# Fitting a minibinder to a PPOX class F420-dependent oxidoreductase

A surface that mixes hydrophobic side chains with arginine and lysine poses a chemical dilemma. A binder gains by shielding the nonpolar groups from water, but pays for any charge it buries without a partner. The site considered here, on a PPOX class F420-dependent oxidoreductase from Streptomycetaceae, presented such a mixture, much of it on loops.

Target sequence: MSRLTEFARRLASGPNYATIATIGKDGLPQQSVVWVKATDDGIAFSTVEGRVKHLNLLRDPRASVLIADRDNPYAYAVVRGAATMTRDGGPELIDELSHKYAGRSWLETATTPRVVVTIRAERVTEYGS

Starting design, a helical minibinder of 80 residues: SSEKEEEIYRLGMEMAKILAKRNGKEGEKVIKSMASLLESLKKSGMSNEEKAKAIVKVVYRHNEDPDPQLQALIDKILKL

Here is the predicted structure of the unmutated complex.
């Protein structure tokens, strides 16, 4: 139940764009596009410290992530769960994701602070699986 | 190469304008940062590949997460 389904794992493992929704200060959802990877218990992405999604998750760790097949918008999964965050591996993850999605290294300088955000897959909903 | 060089600079400013629109109050800083870089690159002996990479670094510095519109422009500039 707290694990990715095979369909959601396949979507998160491929170069499909993900949309994350976080809870803003006013209680309204805030959304942005992220590159993701599958983890043992959910999905992960790398973001810069202090961005809106980072601050939102520090305040309220609940997140909803939609991952749609790049070639078929009717095939997608929604992964919902709580976020945890660490500075360990932030630059390495965005570089790994840059290779996965764009086929090149991430060119950001090492001084940019990044965190790895992991969303535990507490609920997974599938469409077109 | 002069046409390719000019296109590299145009794409750099195009990306800076996209970032500026998304950064609100900080938008002028993004434009100034890119403009300053472009002036420096015009005086440099760098190759077009090196110029494109320098521009992309500035774009990444101002862009927290992947953006499909920016990524398409990055692909284009790196292929010139």
């Amino acid at each position: 139940m707290s694990r990715l389904t095979e369909f959601a794992r396949r979507l998160a493992s491929g170069p499909n764009y993900a949309t994350i929704a976080t809870i803003g200060k006013d209680g309204l959802p805030q959304q942005s596009v992220v590159w993701v990877k599958a983890t043992d218990d959910g999905i992960a992405f790398s973001t810069v410290e202090g961005r809106v999604k980072h601050l939102n998750l520090l305040r309220d760790p609940r997140a909803s992530v939609l991952i749609a097949d790049r070639d078929n918008p009717y095939a997608y999964a929604v992964v919902r769960g709580a976020a945890t965050m660490t500075r360990d591996g932030g630059p390495e993850l965005i570089d790994e994701l840059s290779h996965k999605y764009a086929g090149r290294s991430w060119l950001e300088t090492a001084t940019t602070p990044r965190v790895v955000v992991t969303i535990r897959a507490e609920r997974v909903t599938e469409y077109g699986s | 190469s002069s046409e390719k060089e000019e296109e590299i600079y145009r794409l750099g400013m195009e990306m800076a304008k996209i970032l500026a629109k998304r950064n609100g109050k900080e938008g002028e800083k993004v434009i100034k940062s890119m403009a300053s870089l472009l002036e420096s690159l015009k005086k440099s002996g760098m190759s077009n590949e090196e110029k494109a990479k320098a521009i992309v670094k500035v774009v990444y510095r101002h862009n927290e997460d992947p953006d499909p519109q920016l990524q398409a422009l990055i692909d284009k500039i790196l292929k010139l």

All structures and effects on binding described here were computed by a predictive model, not measured at the bench. Each mutant was made from the best design so far, the incumbent, and compared with it. Substitutions always refer to the binder, and target residues are identified as such.

## Helices 3 and 4 and the loop between them

The starting design could not be placed reliably on the target, so its residues had no assignable contacts. The first mutant, Tyr60Ala + Leu78Ile, removed an aromatic ring from helix 3 and altered the branching of a side chain in helix 4. It underperformed in silico. Its placement was also uncertain, leaving no contacts to explain the result.

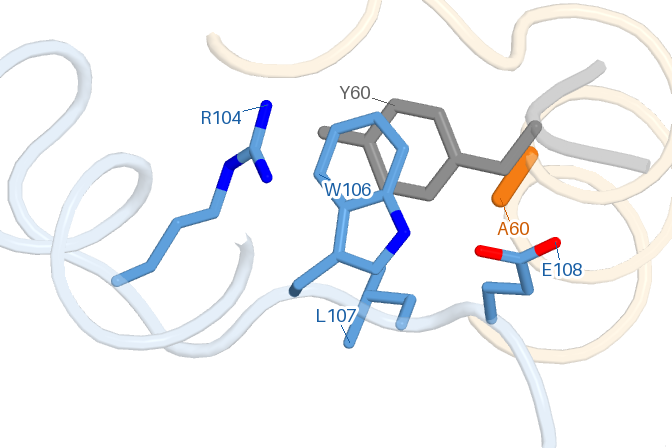
Tyr60Ala, with the old side chain in gray, the new one in orange, and target residues Arg104, Trp106, Leu107 and Glu108 in blue. Dashes in these pictures mark polar contacts in a single prediction; the text goes by what most predictions agree on, which may be fewer bonds.

Glu64Ala + Asp65Gly stripped neighboring carboxylates from the loop joining these helices. Computed binding went down. No definite binding mode emerged, and the effects of the two substitutions could not be separated.

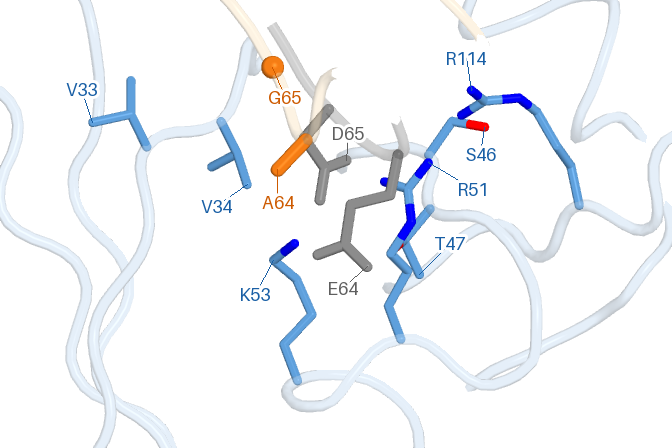
Glu64Ala + Asp65Gly, with target residues including Thr47, Arg51, Lys53 and Arg114.

Val56Gly + Ile74Thr reduced hydrophobic bulk in both helices. The result was a predicted loss, again without a settled position on the target. Glycine tends to destabilize helices, so a poorer fold was one possible cause.

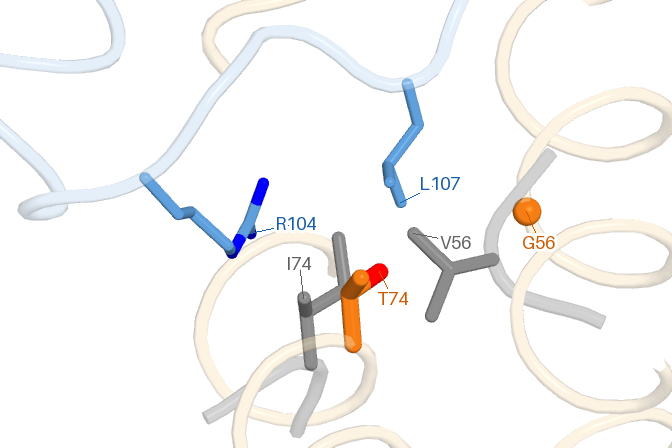
Val56Gly + Ile74Thr, with target Arg104 and Leu107.

Lys57Ala + Tyr60Asn + Asp65Glu + Asp75Ala shortened side chains on helices 3 and 4 while lengthening an acid in the loop. This mutant was expected to be a weaker binder. Its interface remained undefined and offered no explanation.

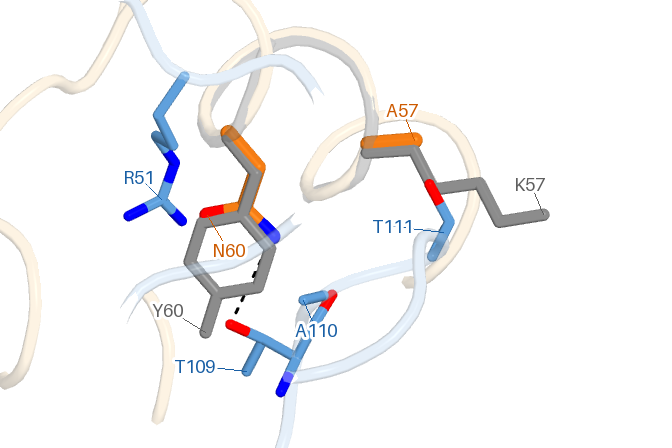
Lys57Ala and Tyr60Asn, with the old binder laid onto the new pose beside target Arg51, Thr109, Ala110 and Thr111.

Glu26Asn + Lys29Glu + Asn63His + Gln71Asn exchanged polar residues in helix 2, the loop and helix 4. Computed binding stayed about level. The binder still lacked a dependable placement, and the starting design remained the incumbent.

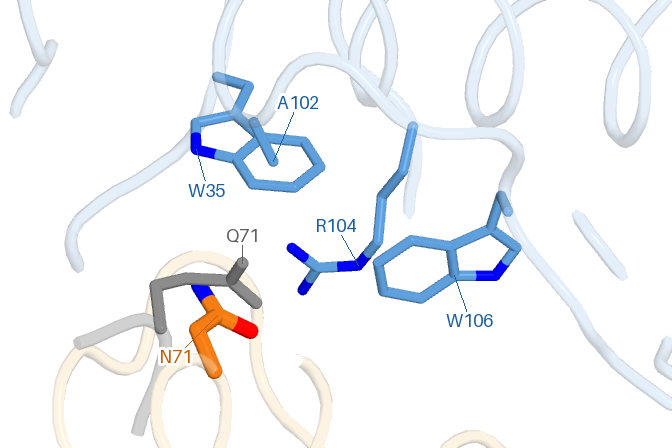
Gln71Asn, with target Trp35, Ala102, Arg104 and Trp106.

Glu64Val replaced one loop carboxylate with a small, branched hydrocarbon. Computed binding went up sharply, and this mutant became the incumbent. A defined complex now appeared, in which Val64 rested against target Ala110 and made a backbone hydrogen bond to target Arg114. The neighboring Asp65 formed salt bridges with target Arg51, Lys53 and Arg114. A compact nonpolar residue probably let the loop settle without the cost of desolvating glutamate. The earlier alanine had also removed that charge, but the accompanying loss of Asp65 may have masked any benefit.

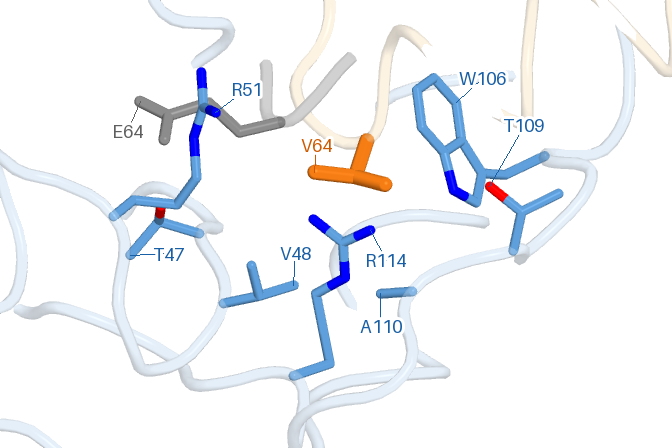
Glu64Val, with target residues including Val48, Arg51, Ala110 and Arg114.

## Around the target's Arg104 to Thr109 loop

In the incumbent, Tyr60 lay against target Trp106 and Leu107 and made a backbone hydrogen bond to target Thr109, which the binder's Arg61 also touched. Tyr60His + Arg61Lys was expected to reduce affinity. His60 kept the hydrophobic contacts and bonded to the backbone of target Leu107, but the binder shifted, drawing Val64 away from target Ala110 and Asp65 away from target Thr47. These losses in the loop may have outweighed new contacts along helix 3.

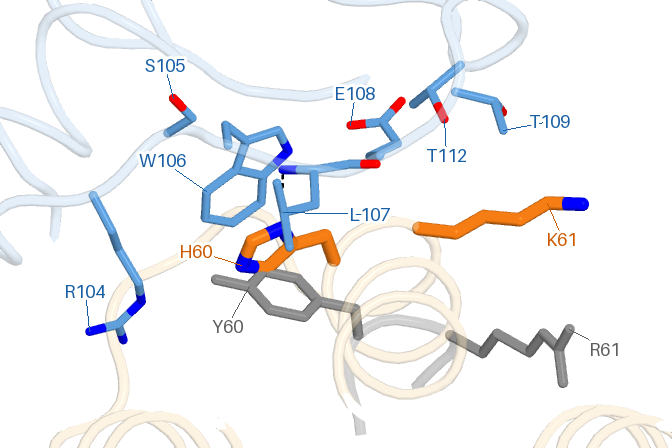
Tyr60His + Arg61Lys, with target residues including Trp106, Leu107, Glu108 and Thr109.

Gln71Glu placed a charge on a helix 4 residue that touched target Trp35 and hydrogen-bonded to target Arg104 through both backbone and side chain. The predicted loss was large, and the binder could no longer be positioned reliably. An acid beside an arginine might have seemed a natural match, and the contacts did not explain the result.

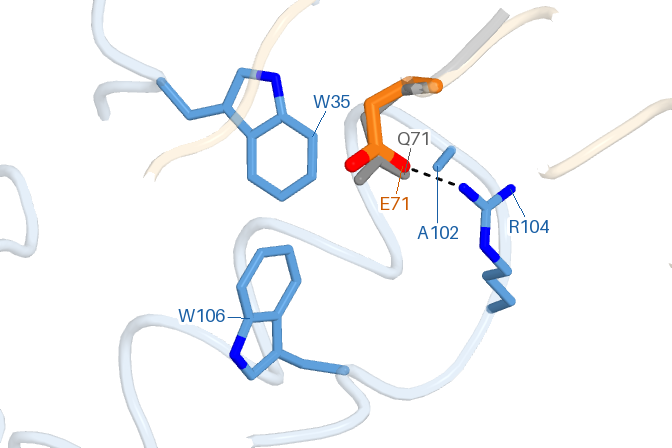
Gln71Glu, with target Trp35, Ala102, Arg104 and Trp106.

Tyr60His, made alone, put a smaller and more polar ring where tyrosine had met target Trp106, Leu107 and Thr109. It underperformed the incumbent in silico. His60 contacted target Trp106, Leu107 and Glu108 and bonded to the Leu107 backbone. The binder shifted again, and its loop gave up hydrogen bonds to target Arg114 and Thr47. Histidine thus appeared to favor a seating that helped helix 3 at the loop's expense.

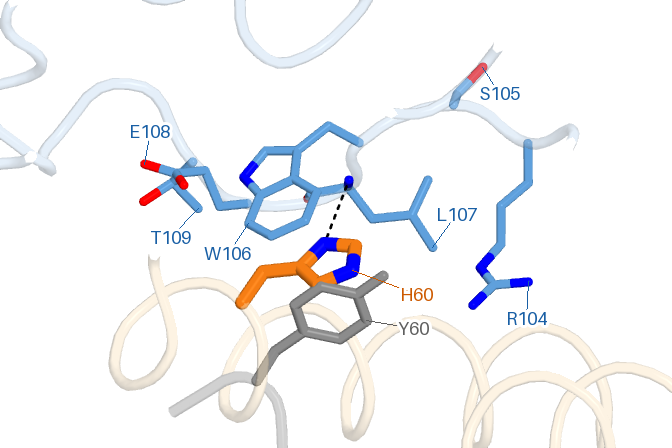
Tyr60His, with the target segment from Arg104 to Thr109.

Tyr60Phe + Asp75His removed the hydroxyl from the ring beside target Trp106 and Leu107, along with a helix 4 acid that paired with target Arg104. Computed binding went down steeply, and no clear interface survived. Loss of the salt bridge was a plausible cause, although neither substitution was tested alone.

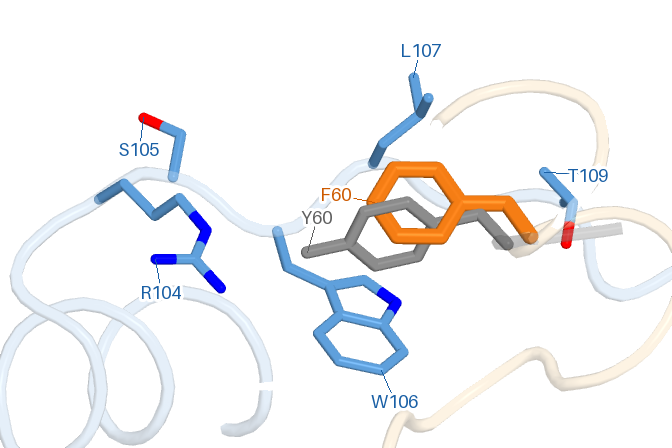
Tyr60Phe, with the mutant laid onto the earlier design's pose beside target Arg104, Trp106, Leu107 and Thr109.

Val64Trp + Asp65Trp + Pro66Ser + Pro68Tyr rebuilt the loop and the start of helix 4. Val64 had touched target Ala110, and Asp65 the target's basic cluster. Pro66 had nestled among target Trp35, Ile94 and Trp106, and Pro68 against target Tyr17 and Val33. The mutant was expected to be a far weaker binder, and it had no well-defined placement. Added bulk, lost charge pairing and a more flexible backbone could each have contributed.

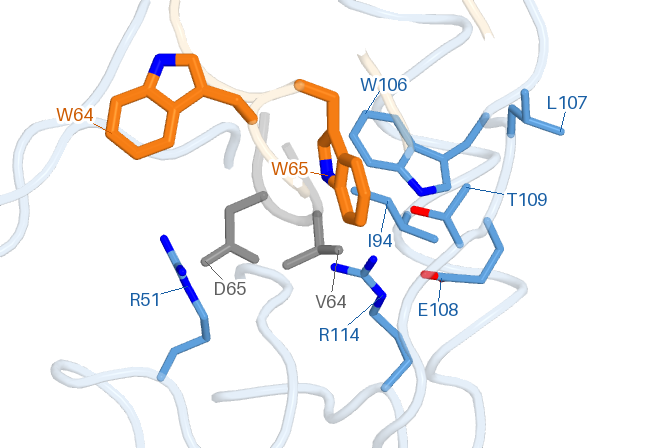
Val64Trp and Asp65Trp, with the mutant laid onto the earlier design's pose among target residues including Arg51, Ile94, Trp106 and Arg114.

Lys57Val + Tyr60Ala + Asn63Trp + Asp75Leu introduced nonpolar residues across this face. Lys57 and Tyr60 had both leaned on target Leu107, Asn63 had grazed target Trp106, and Asp75 had paired with target Arg104. The combination underperformed by a wide margin in silico. Its binding mode became uncertain, perhaps because both the ring at position 60 and the acid at position 75 were gone.

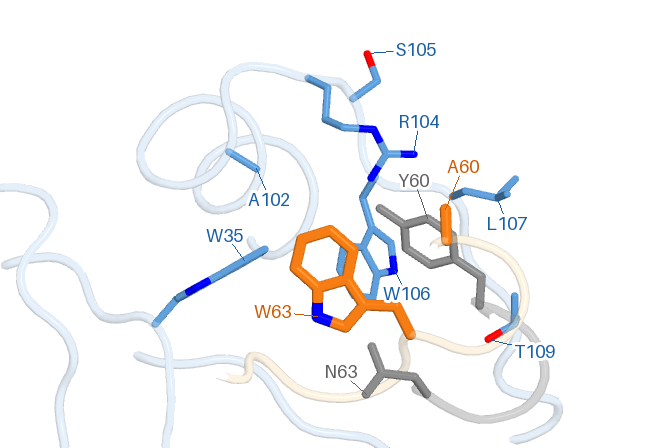
Tyr60Ala and Asn63Trp, with target residues including Trp35, Arg104, Trp106 and Leu107.

Tyr60His + Gln71Glu changed both the tyrosine lying against target Trp106 and Leu107 and the glutamine bonded to target Arg104. Although each substitution alone had been a predicted loss, together they gave a predicted gain, and both joined Val64 in the incumbent.

His60 again touched target Trp106, Leu107 and Glu108 and bonded to the Leu107 backbone. Glu71 stayed against target Trp35 and now formed a salt bridge with target Arg104. The binder shifted, bringing its Lys53 and Val56 onto target Leu107 while the Val64 bond to target Arg114 and the Asp65 bond to target Thr47 lapsed. One interpretation was that the seating favored by histidine let glutamate pair productively, repaying the losses in the loop. Such dependence of one substitution on another is called epistasis.

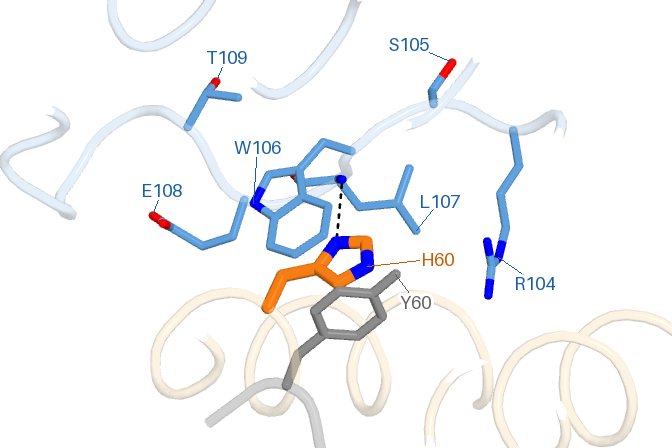
Tyr60His in the double mutant, with target residues Arg104 to Thr109.

## The flanks near target Arg51 and Leu107

Asn23Asp added a negative charge to helix 1, where asparagine had only brushed target Arg51. It was expected to reduce affinity greatly. Asp23 found no lasting partner, His60 lost its packing against target Leu107, and Asn63 lost a backbone hydrogen bond to target Arg114. Val64 and Asp65 recovered polar contacts, however, so the size of the effect was not readily explained.

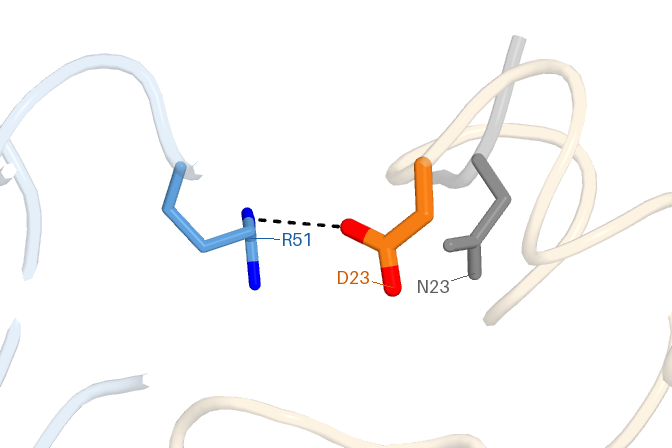
Asn23Asp, with target Arg51.

Lys53Glu + His60Phe + Glu71Met + Leu78Trp altered both helices. The binder's Lys53 and His60 had contacted target Leu107, while Glu71 had paired with target Arg104 and Leu78 had just reached it. A large predicted loss followed, with no trustworthy placement. Phenylalanine could not supply histidine's side-chain hydrogen bond, nor methionine the salt bridge, which may account for part of the decline.

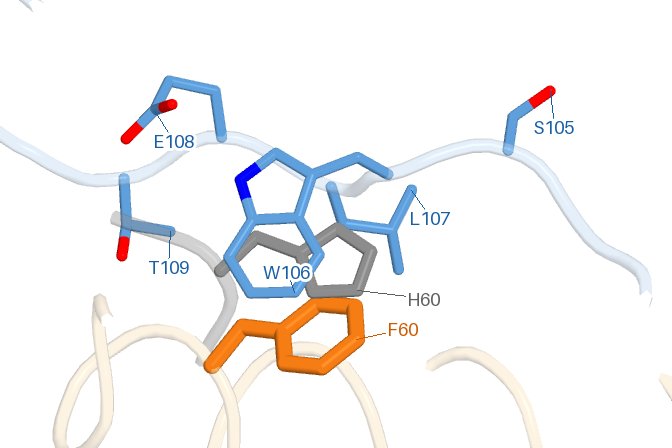
His60Phe, with target residues Ser105 to Thr109.

Lys53Leu + His60Met put nonpolar side chains at two helix 3 positions that touched target Leu107. Computed binding went far down. Leu53 made no persistent contact. Met60 lay against target Trp106 and Leu107, but a backbone hydrogen bond to target Thr109 replaced the bond to Leu107, and the loop's contacts resembled those seen with Tyr60. That seating may have suited Glu71 poorly, consistent with the result for Gln71Glu alone.

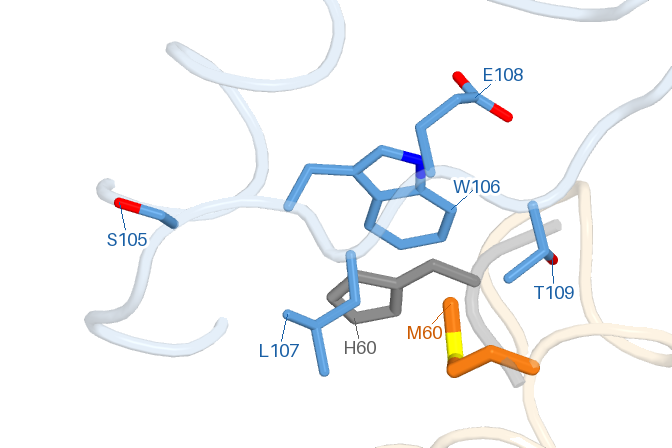
His60Met, with target residues Ser105 to Thr109.

His60Gln + Asp65Glu replaced the ring beside target Trp106, Leu107 and Glu108 with an amide and lengthened the acid paired with target Lys53. The mutant was expected to be a much weaker binder. Yet Gln60 bonded to the backbone of target Leu107 and Glu108, and Glu65 engaged target Thr47, Arg51 and Lys53. Backbone hydrogen bonds from Asn63 to target Arg114 and from Glu71 to target Arg104 were lost. Those losses, or the cost of ordering more flexible side chains, may have outweighed the added contacts.

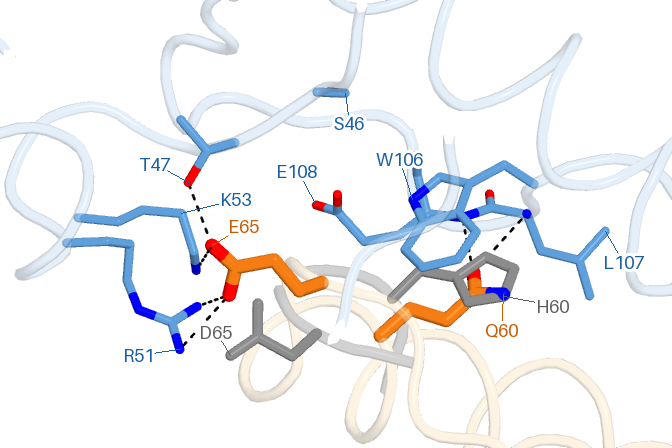
His60Gln + Asp65Glu, with target residues including Thr47, Arg51, Lys53, Leu107 and Glu108.

Glu26Lys + Val58Leu + His62Tyr + Val64Pro changed three helical residues that had no consistent target contact, together with the loop valine, which now rested on target Val48 and Arg51. The mutant outperformed the incumbent in silico and replaced it.

Pro64 kept the valine's packing and restored the backbone hydrogen bond to target Arg114. Tyr62 only skimmed target Arg51, while Lys26 and Leu58 found no stable partners on the target. As the binder shifted, Asp65 regained target Thr47 and Arg51 and Pro66 met target Trp106, although His60 lost its packing against target Leu107 and Glu108. Proline may have stiffened the loop in a useful shape, but no mutant isolated its contribution.

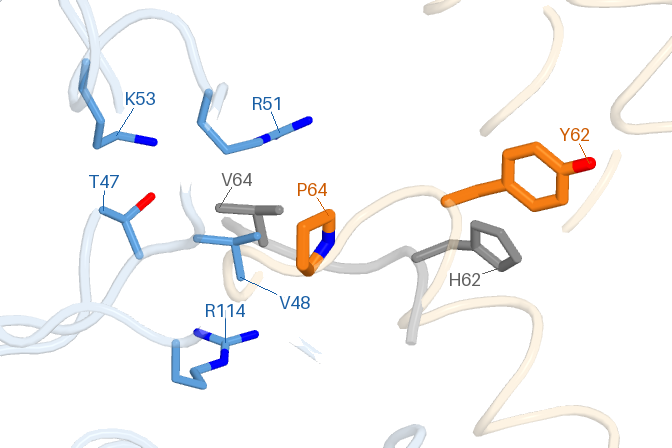
His62Tyr and Val64Pro, with target Thr47, Val48, Arg51, Lys53 and Arg114.

## The interface as a whole

This last incumbent was the best design overall: SSEKEEEIYRLGMEMAKILAKRNGKKGEKVIKSMASLLESLKKSGMSNEEKAKAIVKLVHRYNPDPDPQLEALIDKILKL

It carried Glu26Lys + Val58Leu + Tyr60His + His62Tyr + Glu64Pro + Gln71Glu relative to the start. Its interface was predicted with confidence, and it was expected to be a far stronger binder than the starting design.

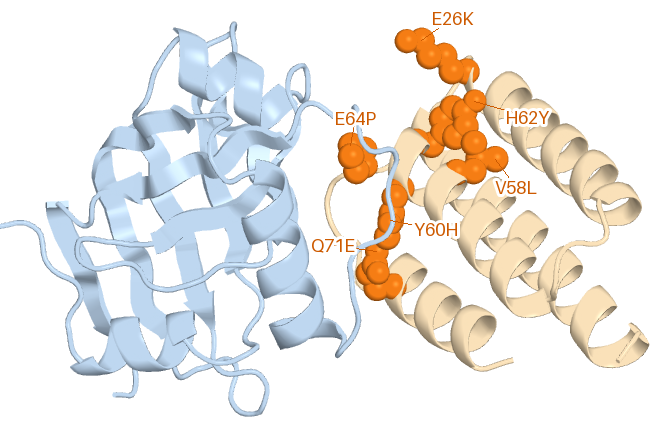
The final complex, with the target in pale blue, the binder in pale orange, and side chains that differ from the start as orange spheres.

In the binder's loop, the predictions favored a compact nonpolar residue at position 64, valine or proline, followed by an aspartate facing target Thr47, Arg51 and Lys53. Asn63 added a hydrogen bond to target Arg51. Pro66 fitted against target Trp35, Ile94 and Trp106, and Pro68 against target Tyr17. Apart from position 64, these residues were changed only in combinations, so their individual worth remained an inference.

On the helices, the predictions favored His60 and Glu71 as a pair. Histidine offered a ring to target Trp106 and a hydrogen bond to the backbone of target Leu107, while glutamate paired with target Arg104. Around them, the hydrocarbon portions of the binder's Lys53, Val56, Lys57 and Leu78 covered target Leu107, and Ile74 lay against target Arg104.

The predictions disfavored introducing either member of that pair alone, or placing aspartate at position 23. They also went against combinations that crowded the loop with large aromatics, replaced Asp65 or Asp75, or left position 60 without a ring capable of hydrogen bonding.